The target is cell division protein ZapA from Pseudomonadota.

Target sequence: MPLVSINIANRTYELACGEGEEARVQELAAYVDEKVTDLRKQMPGAAEIKLVVFAALLLADESREARGIARQAETARASASDSADTLATALEELITSRVDKMSKKVSGAA

Starting antibody Fv, numbered sequentially along each chain: VH: EVQLVESGGGLVQPGGSLRLSCAASGFNFEIANMNWVRQAPGKGLEWVGQINVSFFDYTTHYAESVKGRFTISRDDSKNSLYLQMNSLKTEDTAVYYCARFRPVSPPLPDYWGQGTTVTVSS VL: DIVMTQTPLSLSVTPGQPASISCKSSQSLSSKKAISSLNWVLQKPGQSPQRLIYEASKRASGVPDRFSGSGSGTDFTLKISRVEAEDVGVYYCMQILKLYTFGQGTKLEIK

The predicted pose of the binder on its target:
Amino acid sequence: MPLVSINIANRTYELACGEGEEARVQELAAYVDEKVTDLRKQMPGAAEIKLVVFAALLLADESREARGIARQAETARASASDSADTLATALEELITSRVDKMSKKVSGAA
Amino acid sequence: EVQLVESGGGLVQPGGSLRLSCAASGFNFEIANMNWVRQAPGKGLEWVGQINVSFFDYTTHYAESVKGRFTISRDDSKNSLYLQMNSLKTEDTAVYYCARFRPVSPPLPDYWGQGTTVTVSS
Amino acid sequence: DIVMTQTPLSLSVTPGQPASISCKSSQSLSSKKAISSLNWVLQKPGQSPQRLIYEASKRASGVPDRFSGSGSGTDFTLKISRVEAEDVGVYYCMQILKLYTFGQGTKLEIK
């Protein structure tokens, strides 16, 4: 099972992925990192974890908007957005989990 | 449809104060970084400042030309952006625009109001 | 502070002819990944400014392909391959590396 190395918010992660999926995983990671980089330019001095969380919120908003447009345009293809729904749900759950961890960390760590 | 409507402009003497408002509609104001941009008569655009969202503690940033004199604030419950201008100078005379810059890809000004005119004159 | 300098400040072009606008920054706007924090914005007469080019060379959605951007480091260029009457207005370069700064603007007119 191939390993792919990705960089997001100046951190490197190694992921196992399906054979032939390495380029796609790196493209997705580059897209996420682009949003973090754009946010950093507009929010100088913001903590990197907050930039990642907000980038995830913006991605979730994009996904909900895209699914809404797709639903309106193709009523007969109700399952066409299945992968987008899965991604949006996963991002929303990740955001909630990280916000909860941040809240507990801030109250405990000071 | 996105709308941004500025108000509160007028004539004020040097050293005076003025408060501008911007009413926003047609987008999720709570997740939008908001900006003020001005344009002096016959001159180009000048970025004035920005205010981040509540998630980033409404942190503000200003151009050096207005730092210490201008204060940006927002009220998310009213979808409103504000600019408090103190110690006004004649060089602050301009049309003031409220603008939404896209926070990500691409971070471009994509929606602007029609502007409100501030004249600082003796 | 990053200073943005545009040349020329005014440009008169015969319809159908090309136009070129230069923008120079006092500091490099390019990252090690060759991404340039440089945008172009157009303000048509009587209108609010509108997006044109981002990352020095990428066209924003809805922008005709006769507009192209190029350059890196401190030197950037906007080109219009065939100027049309609707292209009149003031063109601004804009740095987004450290907050925001606009160039002085270049007024494009049809002669």
């Amino acid at each position: 099972m191939p390993l792919v190395s990705i960089n997001i918010a100046n951190r490197t992660y190694e992921l196992a992925c399906g054979e032939g999926e390495e380029a796609r995983v790196q493209e997705l990671a580059a897209y996420v990192d682009e949003k973090v980089t754009d946010l950093r330019k507009q929010m100088p001095g913001a903590a990197e974890i907050k930039l990642v969380v907000f980038a995830a919120l913006l991605l979730a908003d994009e996904s909900r908007e895209a699914r809404g447009i797709a639903r309106q345009a193709e009523t007969a293809r109700a399952s066409a957005s299945d992968s987008a729904d899965t991604l949006a749900t996963a991002l929303e759950e990740l955001i909630t989990s990280r916000v909860d961890k941040m809240s507990k960390k801030v109250s405990g760590a000071a | 449809e996105v709308q941004l409507v500025e108000s509160g402009g007028g004539l004020v003497q040097p050293g005076g104060s003025l408060r501008l408002s911007c009413a926003a509609s047609g987008f999720n104001f709570e997740i939008a970084n908001m900006n003020w941009v001005r344009q002096a008569p016959g001159k180009g655009l000048e970025w004035v400042g920005q205010i981040n969202v509540s998630f980033f503690d409404y942190t503000t940033h200003y151009a050096e030309s207005v730092k210490g004199r201008f204060t940006i604030s927002r009220d998310d419950s009213k979808n409103s952006l504000y600019l408090q201008m103190n110690s006004l100078k004649t060089e602050d005379t301009a049309v003031y625009y409220c603008a939404r810059f896209r926070p990500v890809s691409p971070p471009l000004p994509d929606y602007w109001g029609q502007g409100t005119t501030v004249t600082v004159s003796s | 502070d990053i200073v943005m300098t545009q040349t020329p400040l005014s440009l008169s072009v015969t319809p159908g002819q090309p136009a070129s606008i230069s923008c120079k920054s006092s500091q490099s706007l390019s990252s090690k990944k060759a991404i340039s924090s440089l945008n172009w914005v157009l303000q048509k007469p009587g209108q609010s400014p509108q997006r044109l080019i981002y990352e020095a060379s990428k066209r924003a959605s809805g922008v005709p392909d006769r507009f192209s951007g190029s350059g890196s480091g401190t030197d950037f260029t906007l080109k219009i391959s065939r100027v049309e009457a609707e292209d009149v207005g003031v063109y601004y370069c804009m740095q987004i590396l450290k907050l925001y700064t606009f160039g002085q603007g270049t007024k494009l007119e049809i002669k």

All structures and outcomes here are model predictions, and none has been tested experimentally.

The first variant, D to T at heavy position 57, is predicted to hurt binding relative to the start. It removes a negative charge from CDR-H2, but neither design has a reliable pose, so contacts cannot explain the loss.

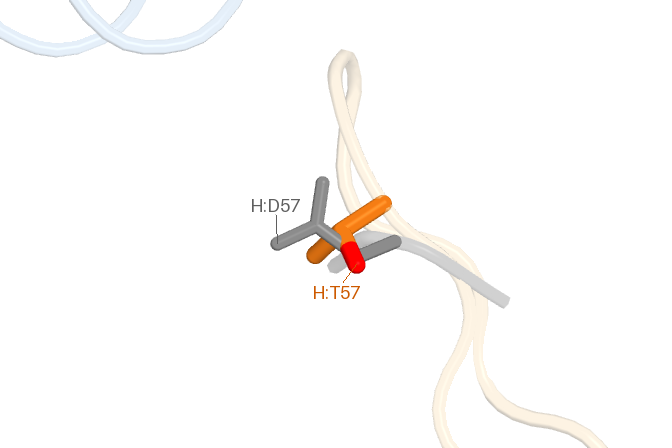
D to T at heavy position 57, with the old binder overlaid on the new pose and no target residue nearby (old side chains are gray, new ones orange and target residues, where drawn, blue). The close-ups each come from a single predicted structure, whose polar contacts are dashed; only those that persist from model to model count as bonds in the text.

The F to R change at heavy position 55 hurts predicted binding. A flexible cation replaces an aromatic ring in CDR-H2, and the binder's placement stays uncertain.

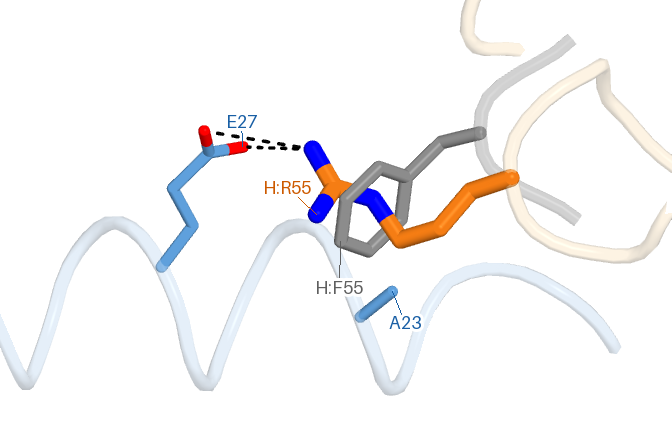
F to R at heavy position 55, overlaid on the new pose, with target A23 and E27.

Introducing D to L at heavy position 57 lowers predicted affinity. A hydrophobic side chain thus fails here as the small polar one does, again without a dependable pose to show why.

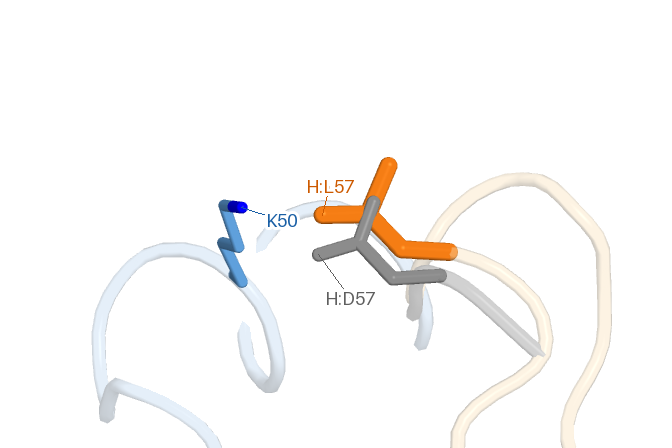
D to L at heavy position 57, with target K50.

Binding is evaluated for I to D at heavy position 31 with N to G at heavy position 33, which together hurt it in the model. CDR-H1 gains a charge and loses a side chain, but the pose is unresolved and the effects cannot be separated.

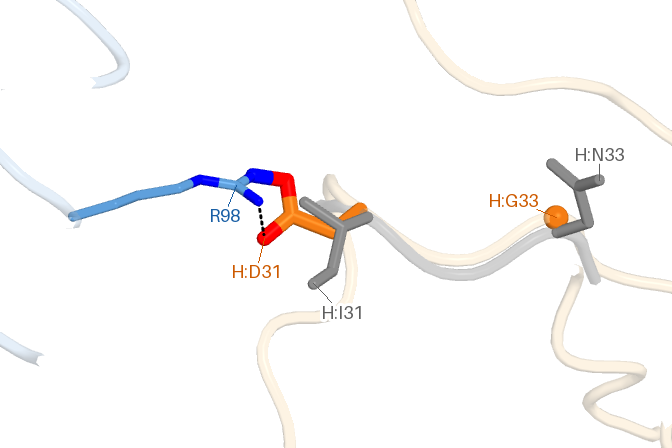
I to D at heavy position 31 and N to G at heavy position 33, overlaid on the new pose, with target R98.

Changing S to T at heavy position 105 and L to T at light position 99 is about neutral for predicted binding. This variant can be placed on the target: heavy T105 in CDR-H3 rests against target E34, while light T99 in CDR-L3 makes no lasting contact. Neither mutation is kept.

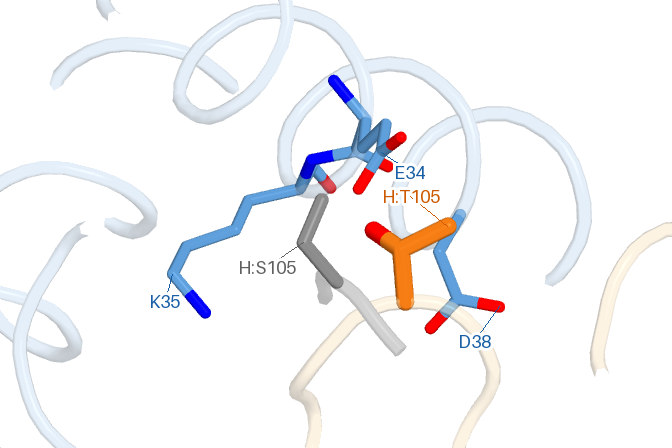
S to T at heavy position 105, overlaid on the new pose, with target E34, K35 and D38.

Introducing N to G at heavy position 52 roughly preserves predicted affinity. The CDR-H2 glycine has no consistent target partner, and the start remains the incumbent.

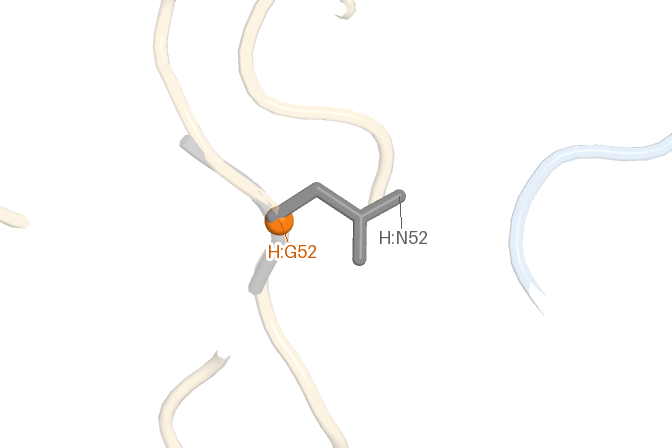
N to G at heavy position 52, overlaid on the new pose, with no target residue in range.

Binding is next computed for N to I at heavy position 33, which helps. Unlike the start, this variant has a defined pose, with the CDR-H1 isoleucine grazing target F54. A nonpolar side chain plausibly suits that ring better than an amide, though so light a contact may not be the whole explanation. This becomes the incumbent.

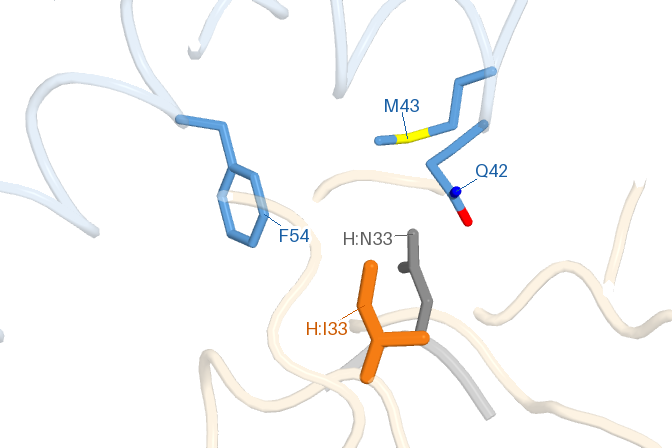
N to I at heavy position 33, with target Q42, M43 and F54.

The I to L change at heavy position 31 is about neutral for modelled binding. Isoleucine in CDR-H1 lies against target F54 and D61, whereas leucine, equal in size but differently branched, reaches only D61. The lost ring contact apparently costs little, and the incumbent stays.

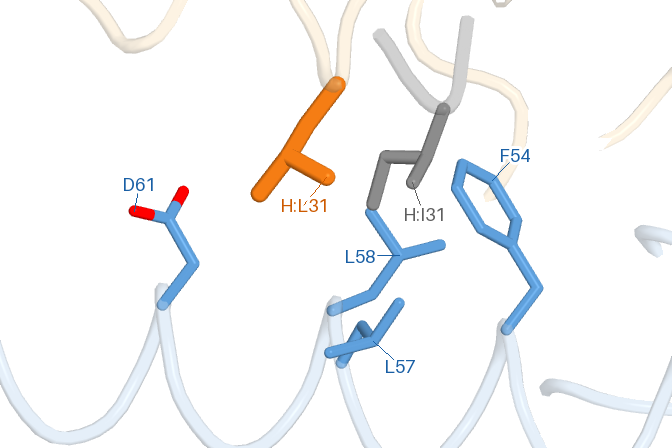
I to L at heavy position 31, with target F54, L57, L58 and D61.

Introducing F to G at heavy position 55 with R to A at heavy position 100 sharply lowers predicted affinity. In the incumbent, heavy F55 lies across target K50, V53 and F54 and forms a backbone hydrogen bond with K50. Heavy R100 in CDR-H3 has no stable target contact. The variant loses its defined pose. Removing the ring is a likely cause, but the arginine could matter indirectly, for example by shaping its loop.

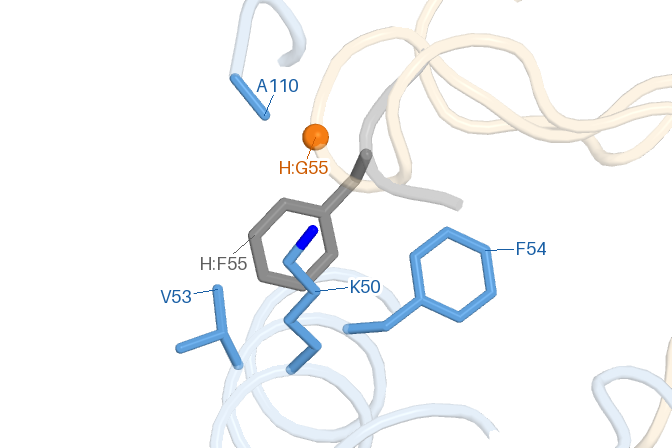
F to G at heavy position 55, with target K50, V53, F54 and A110.

Evaluated together, Q to N at heavy position 50 and F to N at heavy position 101 hurt predicted binding. Heavy Q50 in CDR-H2 only brushes target Q42, and heavy F101 in CDR-H3 has no regular target partner, yet the variant cannot be placed reliably. Direct contacts explain little here; either residue may support the binding loops.

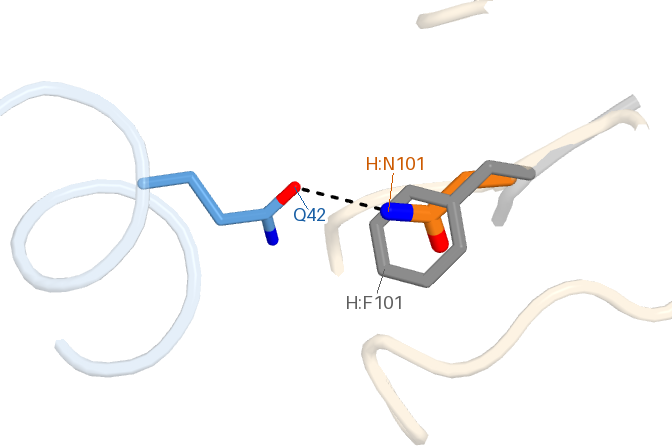
F to N at heavy position 101, with target Q42.

The F to I change at heavy position 56 hurts computed binding. This CDR-H2 ring nestles among target M43, A46, K50, L51 and F54, a mostly nonpolar patch. With isoleucine the pose becomes uncertain, suggesting that the patch needs the ring's reach and flat face as well as its hydrophobicity.

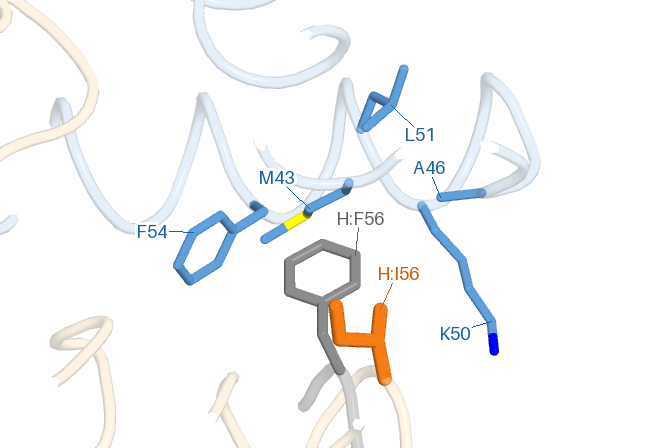
F to I at heavy position 56, with target M43, A46, K50, L51 and F54.

Introducing F to E at heavy position 55 greatly lowers predicted affinity, and no clear pose survives. Glutamate could in principle pair with target K50, but it gives up the ring's packing and would put a charge beside target V53 and F54. Like the arginine and glycine variants, it points to a need for nonpolar bulk here.

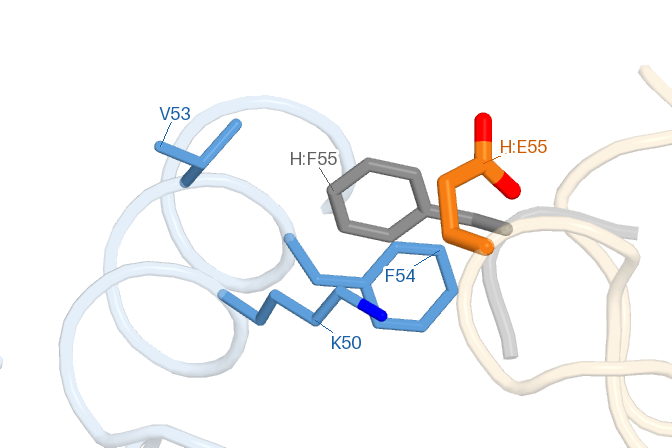
F to E at heavy position 55, with target K50, V53 and F54.

Binding is modelled for K to V at light position 33, which hurts it. The CDR-L1 lysine forms a salt bridge with target D33, while the short, uncharged valine holds no target contact. New hydrogen bonds from light S37 to target K41 and from light Y100 to target Q42 apparently do not make up for the lost charge pair.

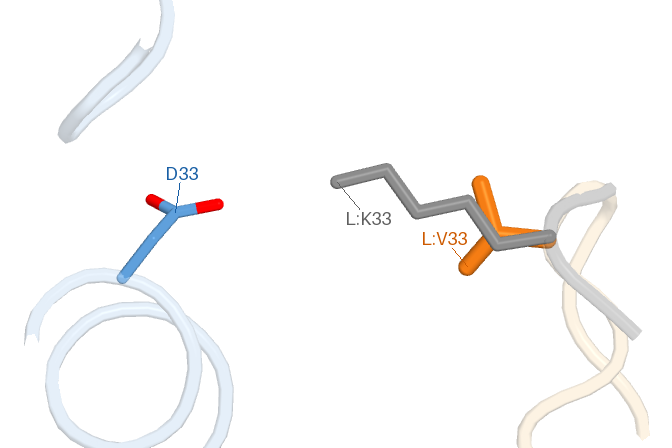
K to V at light position 33, with target D33.

The V to N change at heavy position 53 badly hurts predicted binding. The CDR-H2 valine sits against target F54, and with asparagine the binder has no settled placement. The side chains are similar in size, so the likely problem is a polar amide shedding water to face a nonpolar ring.

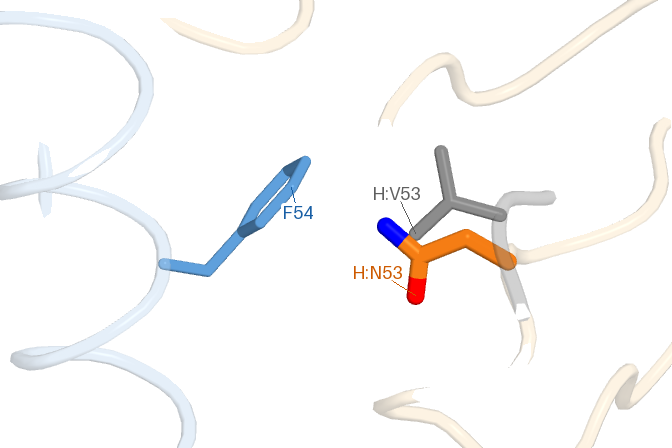
V to N at heavy position 53, with target F54.

Introducing I to F at heavy position 33 with E to K at light position 55 raises predicted affinity. Where isoleucine only skims target F54, the larger heavy F33 presses against target Q42, M43 and F54. In CDR-L2, light E55 sits close to the similarly charged target E34 and D38, and lysine turns that mismatch into salt bridges with both. Heavy I31 also gains contact with target L58. Fuller packing and matched charges could each contribute, but no variant separates them. Both mutations enter the incumbent.

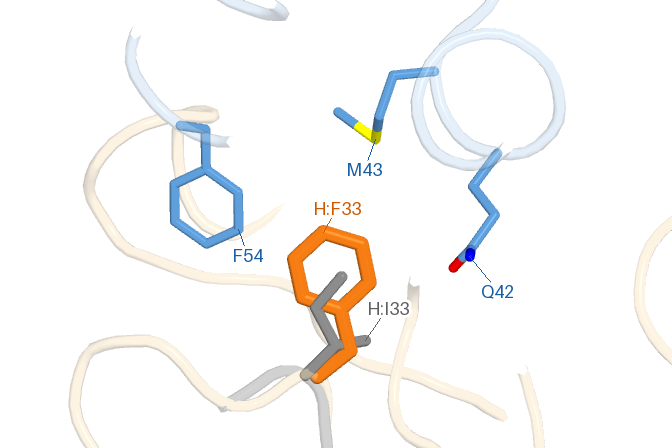
I to F at heavy position 33, with target Q42, M43 and F54.

Binding is computed for P to T at heavy position 103, which neither clearly helps nor hurts. The CDR-H3 proline leans on target L39 and has a backbone hydrogen bond with target Q42. Threonine keeps the bond but loses the packing, the pose shifts, and light K55 loses its salt bridge with target D38. The contacts do not show why these losses cost so little. The incumbent keeps proline.

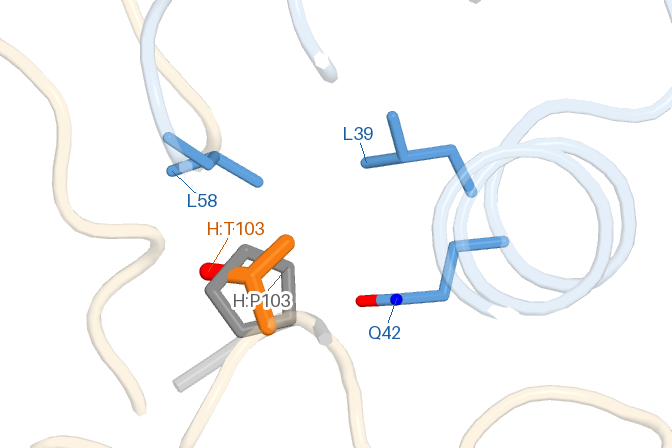
P to T at heavy position 103, with target L39, Q42 and L58.

The P to R change at heavy position 107 helps predicted binding. Proline in CDR-H3 hardly reaches target D38, whereas the long arginine lies along target D38 and Q42. Its charge may suit the acidic surroundings, although it forms no salt bridge. Heavy S105 gains a backbone hydrogen bond with target K35, perhaps because the loop is less constrained. Heavy F33 loses contact with target Q42 and light K55 loses its bridge to target D38, but the balance is favorable and the mutation is kept.

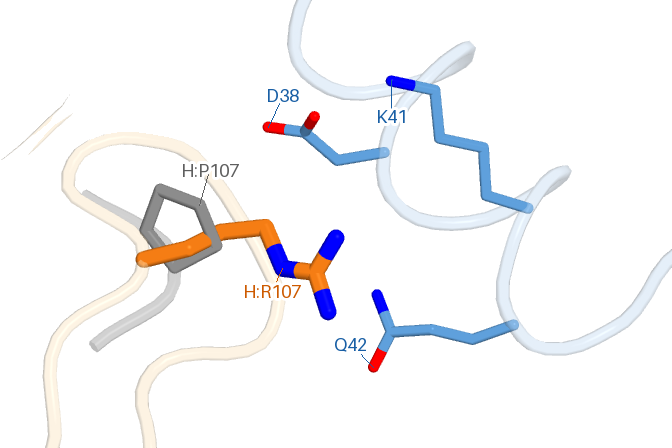
P to R at heavy position 107, with target D38, K41 and Q42.

This variant is the best overall, carrying N to F at heavy position 33, P to R at heavy position 107 and E to K at light position 55. Its predicted binding is far better than that of the start, with moderate confidence in the modelled interface.

Final design: VH: EVQLVESGGGLVQPGGSLRLSCAASGFNFEIAFMNWVRQAPGKGLEWVGQINVSFFDYTTHYAESVKGRFTISRDDSKNSLYLQMNSLKTEDTAVYYCARFRPVSPRLPDYWGQGTTVTVSS VL: DIVMTQTPLSLSVTPGQPASISCKSSQSLSSKKAISSLNWVLQKPGQSPQRLIYKASKRASGVPDRFSGSGSGTDFTLKISRVEAEDVGVYYCMQILKLYTFGQGTKLEIK

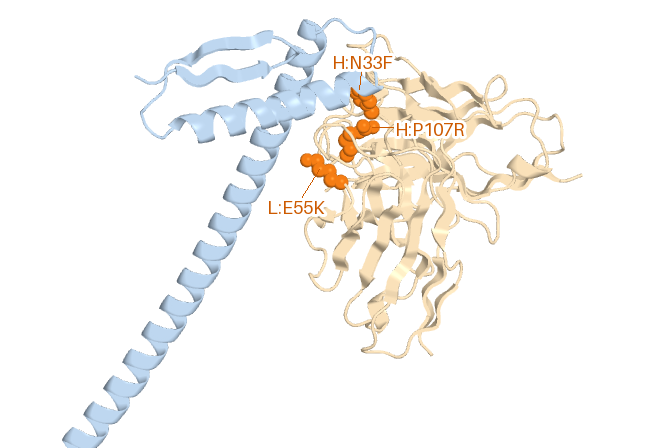
The final complex, with ZapA pale blue, the binder pale orange and side chains that differ from the start as orange spheres.

The predictions favor nonpolar cover for the patch around target F54: aromatic rings at heavy positions 33, 55 and 56, valine at heavy position 53, and isoleucine or leucine at heavy position 31. Along the target helix from D33 to Q42, they favor long, positive side chains, with light K33 pairing with target D33, light K55 pairing with target E34, and heavy R107 lying against target D38 and Q42. Heavy P103, V104 and S105 line the same helix, with backbone hydrogen bonds from P103 and S105. Heavy R102 bridges to target E62 despite lying near target K35, though no variant probes it.

The predictions argue most strongly against charge or lost bulk at heavy position 55 and a polar residue at heavy position 53. They also disfavor losing the ring at heavy position 56 or the lysine at light position 33. Less certainly, they discourage replacing heavy D57 or placing an acid opposite target E34 and D38.